Target, a ubiquitin-conjugating enzyme/RWD-like protein from Mycena: MREIKSVVTDPHPNIDVYVNDRDISFLKVILEAPKDADCPYNGGTFLLSVDLPAGYPRDPPEVRFVTFILHPNVSKQGKVCIAELGRLWSSDITLKEIFSLIYGTLLTPDLENPLEIQASLKYYDDDGTYALAVADAVKKHAAKTRAEWQEELDD

Starting binder, an 85-residue minibinder: GITSSTEQEGITFFYNDEGKIVDVEFPDVEEDDILHQPIYKEGKDVVIDKVTKKDGIRRFYRLKFDINKPNSEVEITIIEKPVQQ

Computed backbone of the complex, before any changes:
């Protein structure tokens, strides 16, 4: 089955996927944050990169946020860590499912698999600093719109 | 923001101006050395369990502290075991 073609042509409603026909092991992904009023990432649009290793799908993809994001599951270098990219990876898991799971972490982080301690502690703090810090980072770093990204990457 | 830091057992704790712990840094641990790092609540406490593997040594850390308490005491458990049989 040609999974890459499927995810490029029928992605998640908030996600665009781009592939270079000469190197299908590398994808660029545009992720528009949930527009839910309770989502602290609302208004943000993020560029991600996906590297498919030589052993894919036996080995998991490596996913990184290129656009800076303050998030428990995203390292300072942008590496995304969720259970499905690590200990729960299976060759039956699709890229479309991975992207949907990452989208979902913007609503609810996977704190069994965090990489960013500061963001995780802010998430558990009762004083609202998580939502404020996240919103500030979105305003500073993730303000380019989905349409602007589409125009840039389509050319 | 971070206004001060302390070190216990090689682990650095970062504090805000209220004396609450807001970040933690483990010694000599790179992203690829981390096998597992769940962060969760046990009552009032936040628990950080960290498992690393570096240079044939597996290390297990457990940090436990009250995230909302200024100058919270931190329970620290560190266990090292060689990976080799």
């Amino acid at each position: 089955m040609r999974e890459i073609k499927s995810v490029v042509t029928d992605p998640h409603p908030n996600i665009d996927v781009y592939v270079n026909d000469r190197d299908i092991s590398f994808l660029k992904v545009i992720l528009e944050a949930p527009k839910d009023a309770d989502c602290p990432y609302n208004g943000g649009t993020f560029l991600l990169s996906v590297d498919l290793p030589a052993g894919y799908p036996r080995d998991p993809p490596e996913v990184r946020f290129v656009t800076f994001i303050l998030h428990p599951n995203v390292s300072k270098q942008g590496k995304v860590c969720i259970a499905e990219l690590g200990r729960l990876w299976s060759s039956d898991i699709t890229l479309k499912e991975i992207f949907s799971l990452i989208y979902g972490t913007l609503l609810t982080p996977d704190l069994e698999n965090p990489l960013e301690i500061q963001a995780s502690l802010k998430y558990y703090d009762d004083d609202g600093t998580y939502a404020l810090a996240v919103a500030d980072a979105v305003k500073k770093h993730a303000a380019k719109t989905r349409a602007e990204w589409q125009e840039e990457l389509d050319d | 923001g971070i206004t001060s830091s302390t070190e216990q057992e090689g682990i650095t704790f970062f504090y805000n101006d209220e004396g609450k712990i807001v970040d933690v840094e483990f010694p000599d641990v790179e992203e690829d050395d981390i096998l597992h790092q769940p962060i969760y609540k046990e009552g009032k406490d936040v628990v950080i369990d960290k498992v690393t593997k570096k240079d044939g040594i597996r290390r297990f850390y457990r940090l436990k502290f009250d995230i909302n308490k200024p100058n919270s005491e931190v329970e620290i458990t560190i266990i090292e075991k060689p990976v080799q049989q």

The site includes a helical face of the target (I117, Q118, S120, L121, Y124), neighbouring loops (S75 to Q77, K79, L111 to E116, D125, D127) and the strand residues E62 and R64. All structures and binding effects here are computed, and only experiments could confirm them. Each mutant changes the binder and is compared with the baseline, the best design up to that point.

## Mutant 1: positions 24 and 67

Q: Binder V24, on strand 3, rests against target I117, and loop residue I67 lies against target L121 and D125. What does V24I + I67M do?

A: Predicted affinity increases, and this becomes the baseline. I24 keeps the I117 contact, while M67 also reaches target Y124. Elsewhere, binder E18 no longer sits near the like charge of target D127, though binder V46 and N68 lose their contacts. Fuller hydrophobic coverage of the helix may explain the gain, but neither change is tested alone.

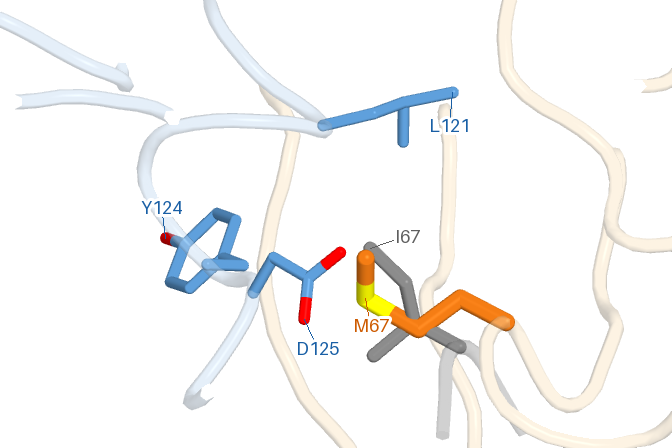
I67M beside target L121, Y124 and D125, with the old side chain gray, the new one orange and target residues blue. These views use one predicted model apiece and draw its polar contacts as dashes; the text follows the consensus of the predictions, so the two can differ.

## Mutant 2: positions 23 and 40

Q: Binder D23, on strand 3, forms a salt bridge with target K76 and touches Q118, close to the acidic E116. Binder Y40, on strand 4, grazes target Y124. How does D23H + Y40F fare?

A: It ranks far lower, and no reliable complex is predicted. Histidine lacks the negative charge that pairs with K76, a plausible cause, although losing the Y40 hydroxyl could contribute.

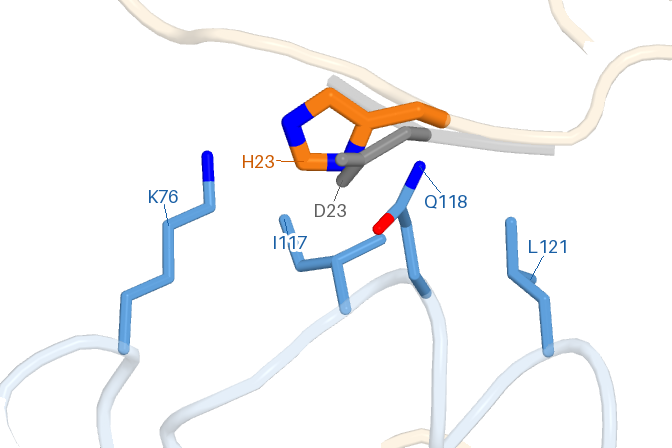
D23H with target K76, I117, Q118 and L121.

## Mutant 3: positions 22, 37 and 62

Q: Binder V22, on strand 3, brushes target Q118 and L121. Loop residue Q37 hydrogen-bonds to the backbone of target P114 and touches I117, while binder R62, on strand 6, has no lasting target contact. What follows from V22L + Q37M + R62Y?

A: Computed binding goes up, and all three changes are kept. M37 gives up the hydrogen bond but lies against target P114, L115 and I117, a nonpolar patch that probably suits methionine. L22 remains peripheral and Y62 stays off the target. Binder K20 also gains salt bridges with target D125 and D127, so the credit cannot be pinned on one change.

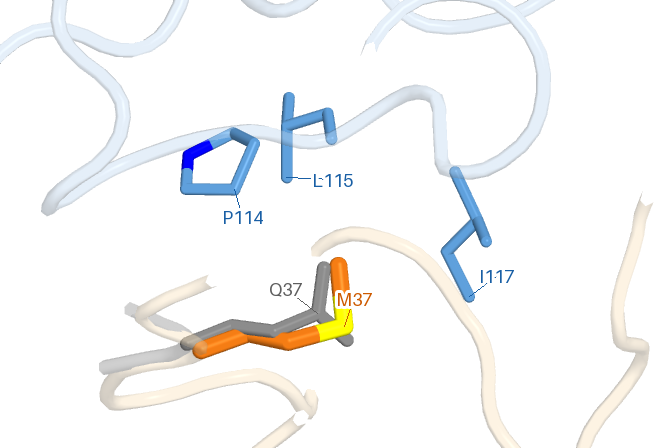
Q37M with target P114, L115 and I117.

## Mutant 4: position 57

Q: Binder I57, on strand 6, makes no persistent contact with the target. What is the effect of I57V?

A: The change is predicted to be beneficial and joins the baseline. V57 is also away from the target, and binder M37 and E31 no longer nestle against target P114 and S75, respectively. These contacts do not explain the gain.

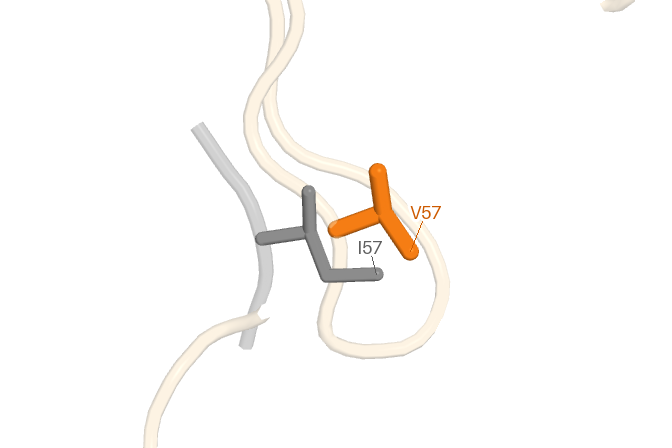
I57V, with no target residue near enough to draw.

## Mutant 5: position 34

Q: Binder I34, in a loop, just reaches target L115. How does I34V compare?

A: Predicted affinity decreases. V34 has no stable target contact, which suggests that even a glancing touch on L115 is useful and that valine is too short to make it.

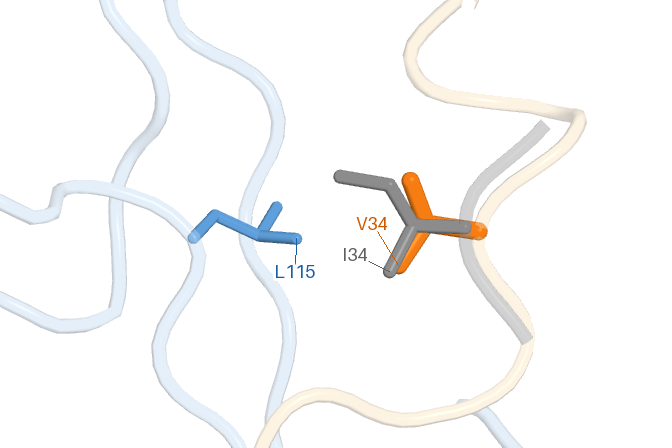
I34V with target L115.

## Mutant 6: positions 31, 34 and 38

Q: Binder loop residue E31 forms a salt bridge with target R64, hydrogen-bonds to S75 and leans on K79. Further along, I34 grazes target L115 and P38 meets target E112. What does E31K + I34H + P38K do?

A: It is predicted to diminish binding. K31 leaves the target, and binder D32 loses its salt bridge with target K79. H34 and K38 keep their predecessors' contacts, and binder M37 regains target P114. A positive charge near R64 and K79 is the likeliest problem, though the other changes may share the blame.

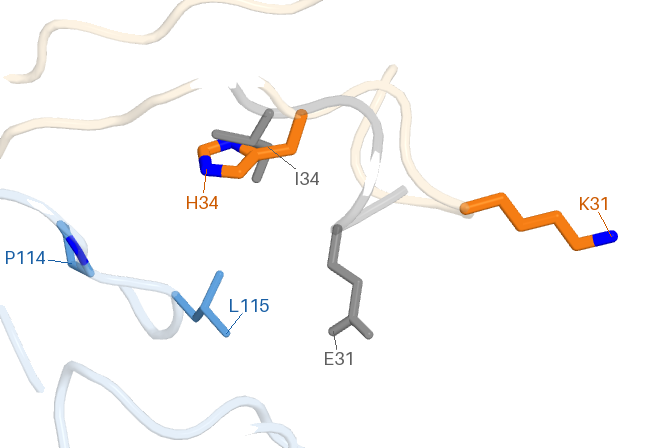
E31K and I34H with target P114 and L115, the old binder overlaid on the new pose.

## Mutant 7: positions 26 and 31

Q: Binder F26, in a loop, sits against target I117, and E31 engages target R64, S75 and K79. Where does F26Y + E31R land?

A: Computed binding goes down sharply. Y26 still meets I117. R31 touches target K79, C81 and L115 but makes neither the salt bridge nor the hydrogen bond. Binder K20 also loses target D127, and binder I39 loses target S120. The basic patch again appears to disfavor a positive residue, though the new hydroxyl at 26 may cost something too.

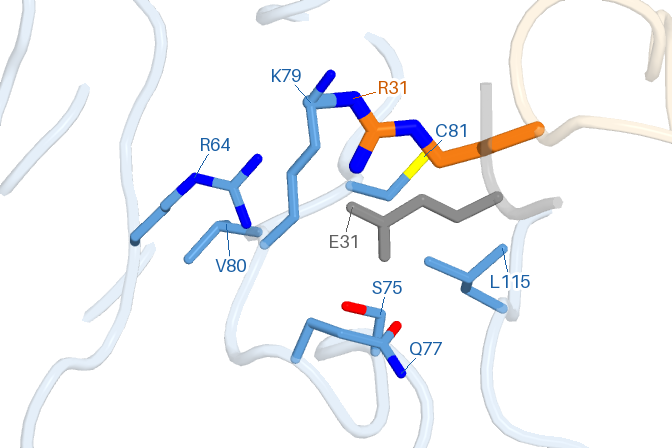
E31R with target R64, S75, K79, C81 and L115.

## Mutant 8: positions 31 and 58

Q: Binder E31 still pairs with target R64 and contacts S75 and K79, whereas R58, on strand 6, has no regular target partner. What about E31D + R58L?

A: The pair is predicted to be strongly deleterious, with no dependable placement on the target. Aspartate keeps the charge but shortens the reach, while leucine removes a charge that may matter to the binder's own structure. This mutant cannot separate the two effects.

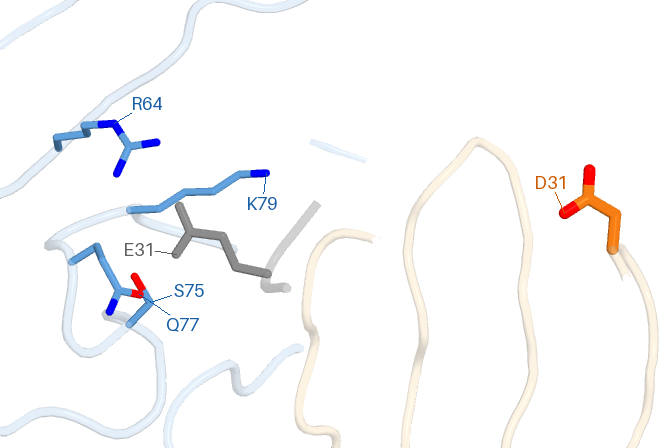
E31D overlaid on the baseline pose, with target R64, S75, Q77 and K79.

## Mutant 9: positions 22 and 36

Q: Binder L22 lightly touches target Q118 and L121, and loop residue H36 hydrogen-bonds to the backbone of target E112. What comes of L22V + H36A?

A: Predicted affinity decreases greatly. V22 keeps the light contacts, but A36 cannot make the side-chain hydrogen bond and loses touch with the target. Binder P38 also parts from E112, and binder K20 loses its salt bridges to target D125 and D127. H36 may hold its loop against the target, with L22V possibly adding to the loss.

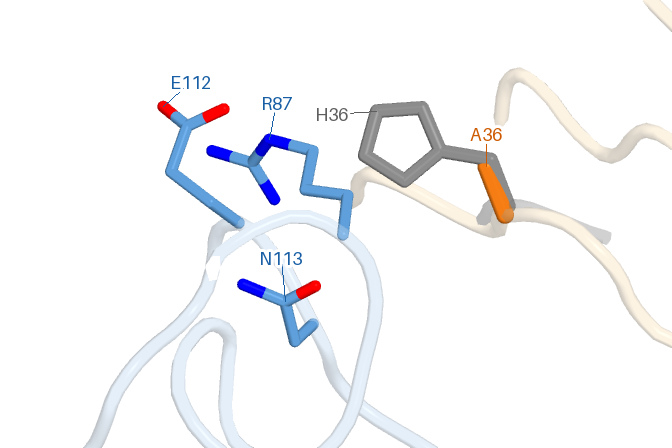
H36A with target R87, E112 and N113.

## Mutant 10: positions 31 and 50

Q: Binder E31 contacts target R64, S75 and K79, and K50, on strand 5, stays clear of the target. How does E31D + K50Q do?

A: It is predicted to boost binding and becomes the baseline. D31 loses the R64 salt bridge but keeps the S75 hydrogen bond and the K79 contact. Q50 remains off the target, while binder I48 now meets target I117. That added packing may help, though which change brings the gain is unclear. Since aspartate is tolerated here, R58L becomes the main suspect in mutant 8.

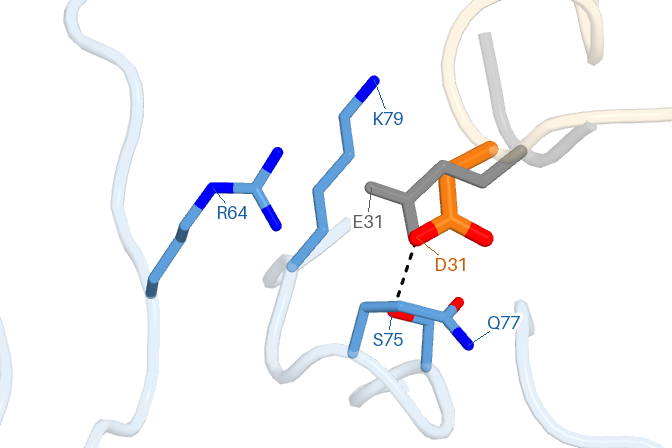
E31D with target R64, S75, Q77 and K79.

## Mutant 11: position 36

Q: Binder H36 hydrogen-bonds to the backbone of target E112. What happens with H36S?

A: The mutant ranks lower. S36 makes no lasting target contact, probably because its hydroxyl cannot reach as far as the histidine ring. This single change supports a role for H36 in mutant 9.

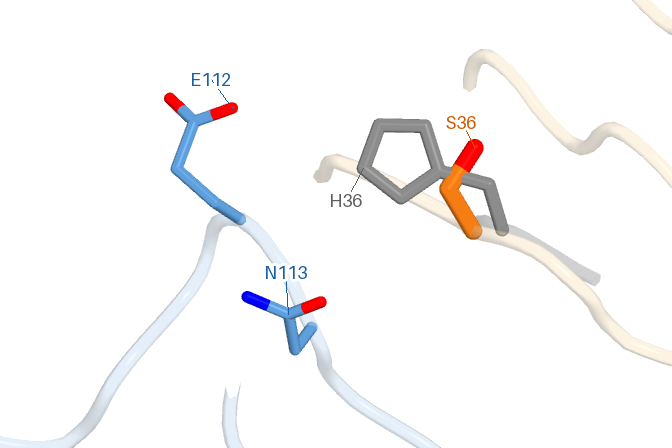
H36S with target E112 and N113.

## Mutant 12: positions 22 and 39

Q: Binder L22 skims target Q118 and L121. I39, on strand 4, hydrogen-bonds through its backbone to target L111 and Y124 and fits against P114, I117, S120 and Y124. What is the result of L22V + I39V?

A: Computed binding goes down. V39 keeps the hydrogen bonds but no longer reaches I117, so the missing methyl group may matter. V22 keeps its faint contacts, yet binder K20 loses target D125, as in mutant 9. Leucine at 22 may therefore help position K20.

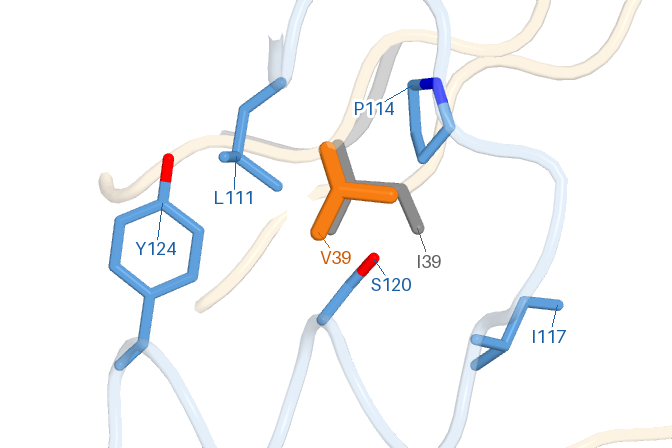
I39V with target L111, P114, I117, S120 and Y124.

## Mutant 13: positions 20, 39 and 65

Q: Binder loop residue K20 forms a salt bridge with target D125, I39 sits among target P114, I117, S120 and Y124, and F65, on strand 6, covers target L121. How does K20R + I39S + F65A compare?

A: Predicted affinity decreases steeply, and the binder's position becomes uncertain. Arginine preserves the charge, so the likelier cause is that serine and alanine strip away much of the nonpolar surface facing the helix.

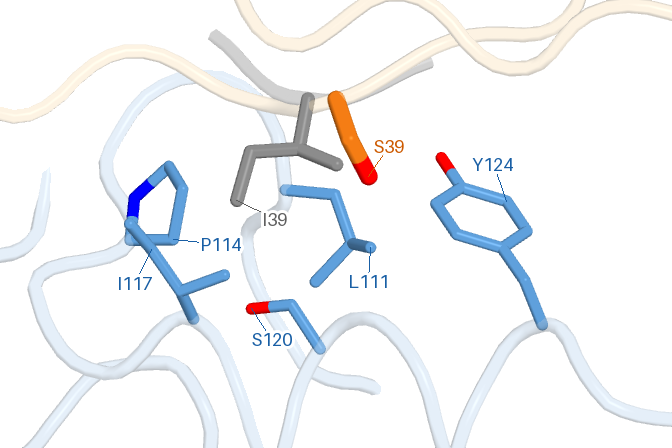
I39S overlaid on the baseline pose, with target L111, P114, I117, S120 and Y124.

## Mutant 14: positions 18 and 58

Q: Neither binder E18, in a loop, nor R58, on strand 6, holds a contact with the target. What does E18K + R58L do?

A: It ranks far lower and yields no trustworthy bound structure. Interface contacts offer no explanation. R58L is shared with mutant 8, which suggests that R58 supports the binder's fold, although it is never changed alone.

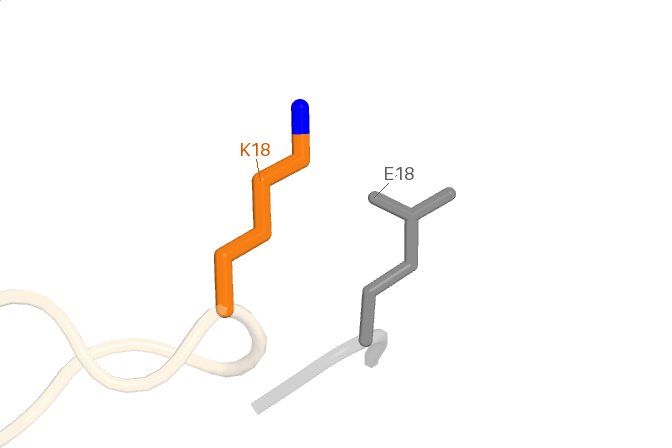
E18K overlaid on the baseline pose, with no target residue near enough to draw.

## Mutant 15: positions 17 and 71

Q: Binder D17 and N71 lie in loops without sustained target contact. What is the effect of D17E + N71D?

A: The pair is predicted to be about neutral, and the baseline stands. Neither new residue engages the target, consistent with mild polar swaps away from the interface.

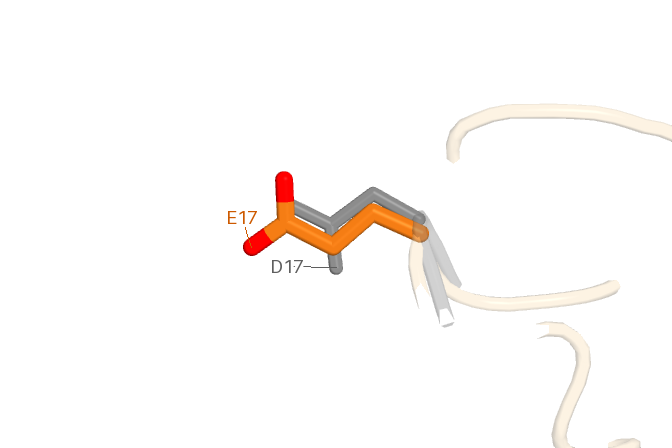
D17E, with no target residue near enough to draw.

## Mutant 16: positions 23 and 32

Q: Binder D23 pairs with target K76 and hydrogen-bonds to the backbone of Q118, near E116. Loop residue D32 pairs with target K79, near E62. What follows from D23W + D32R?

A: The changes are predicted to diminish binding severely, leaving no credible docked arrangement. Both acidic partners of the target lysines are gone, replaced by a bulky ring and a positive charge. Those salt bridges probably outweigh any repulsion from target E116 and E62, though the two changes are not separated.

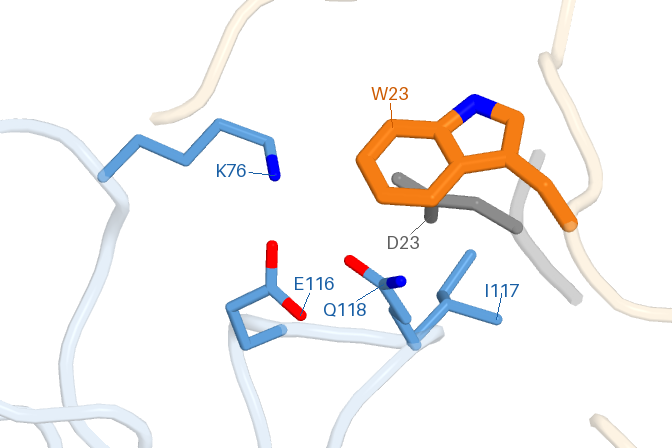
D23W with target K76, E116, I117 and Q118.

## The resulting design

The best design is mutant 10, which carries V22L + V24I + E31D + Q37M + K50Q + I57V + R62Y + I67M. It ranks far higher than the start, and its interface is predicted with confidence.

Final binder: GITSSTEQEGITFFYNDEGKILDIEFPDVEDDDILHMPIYKEGKDVVIDQVTKKDGVRRFYYLKFDMNKPNSEVEITIIEKPVQQ

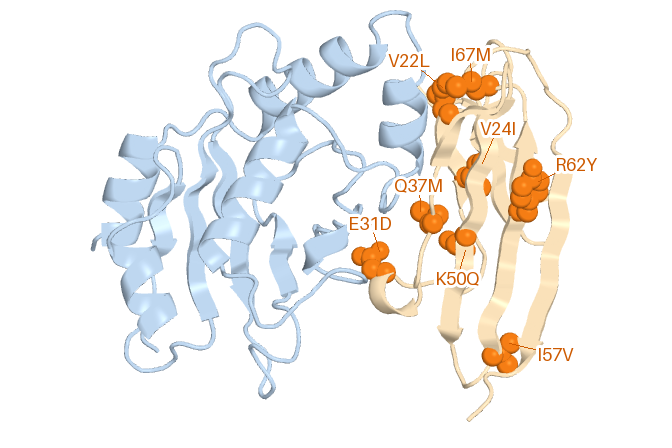
The final complex, with the target pale blue, the binder pale orange and side chains that differ from the start as orange spheres.

## What this target wants

The predictions favor broad hydrophobic coverage of the target's helix and the loop before it. Binder I39 is central, combining backbone hydrogen bonds to target L111 and Y124 with close side-chain packing. Binder I24, F26, M37 and I48 surround target I117, while binder V46, F65 and M67 cover target L121. Binder I34 and M37 reach target L115, and binder K41 and M67 lie against target Y124.

Around this core, the predictions favor complementary polar groups: acidic binder residues at 23 for target K76 and at 31 and 32 for the S75 and K79 region, histidine at 36 for the target E112 backbone, and lysine at 20 for target D125, perhaps helped by leucine at 22.

They disfavor positive charge at binder 31 or 32, loss of the acid at 23, and smaller side chains at 22, 34, 36, 39 or 65, though only the changes at 34 and 36 are tested singly. Positions away from the target also deserve care, since valine at 57 is predicted to help and both mutants with leucine at 58 rank far lower.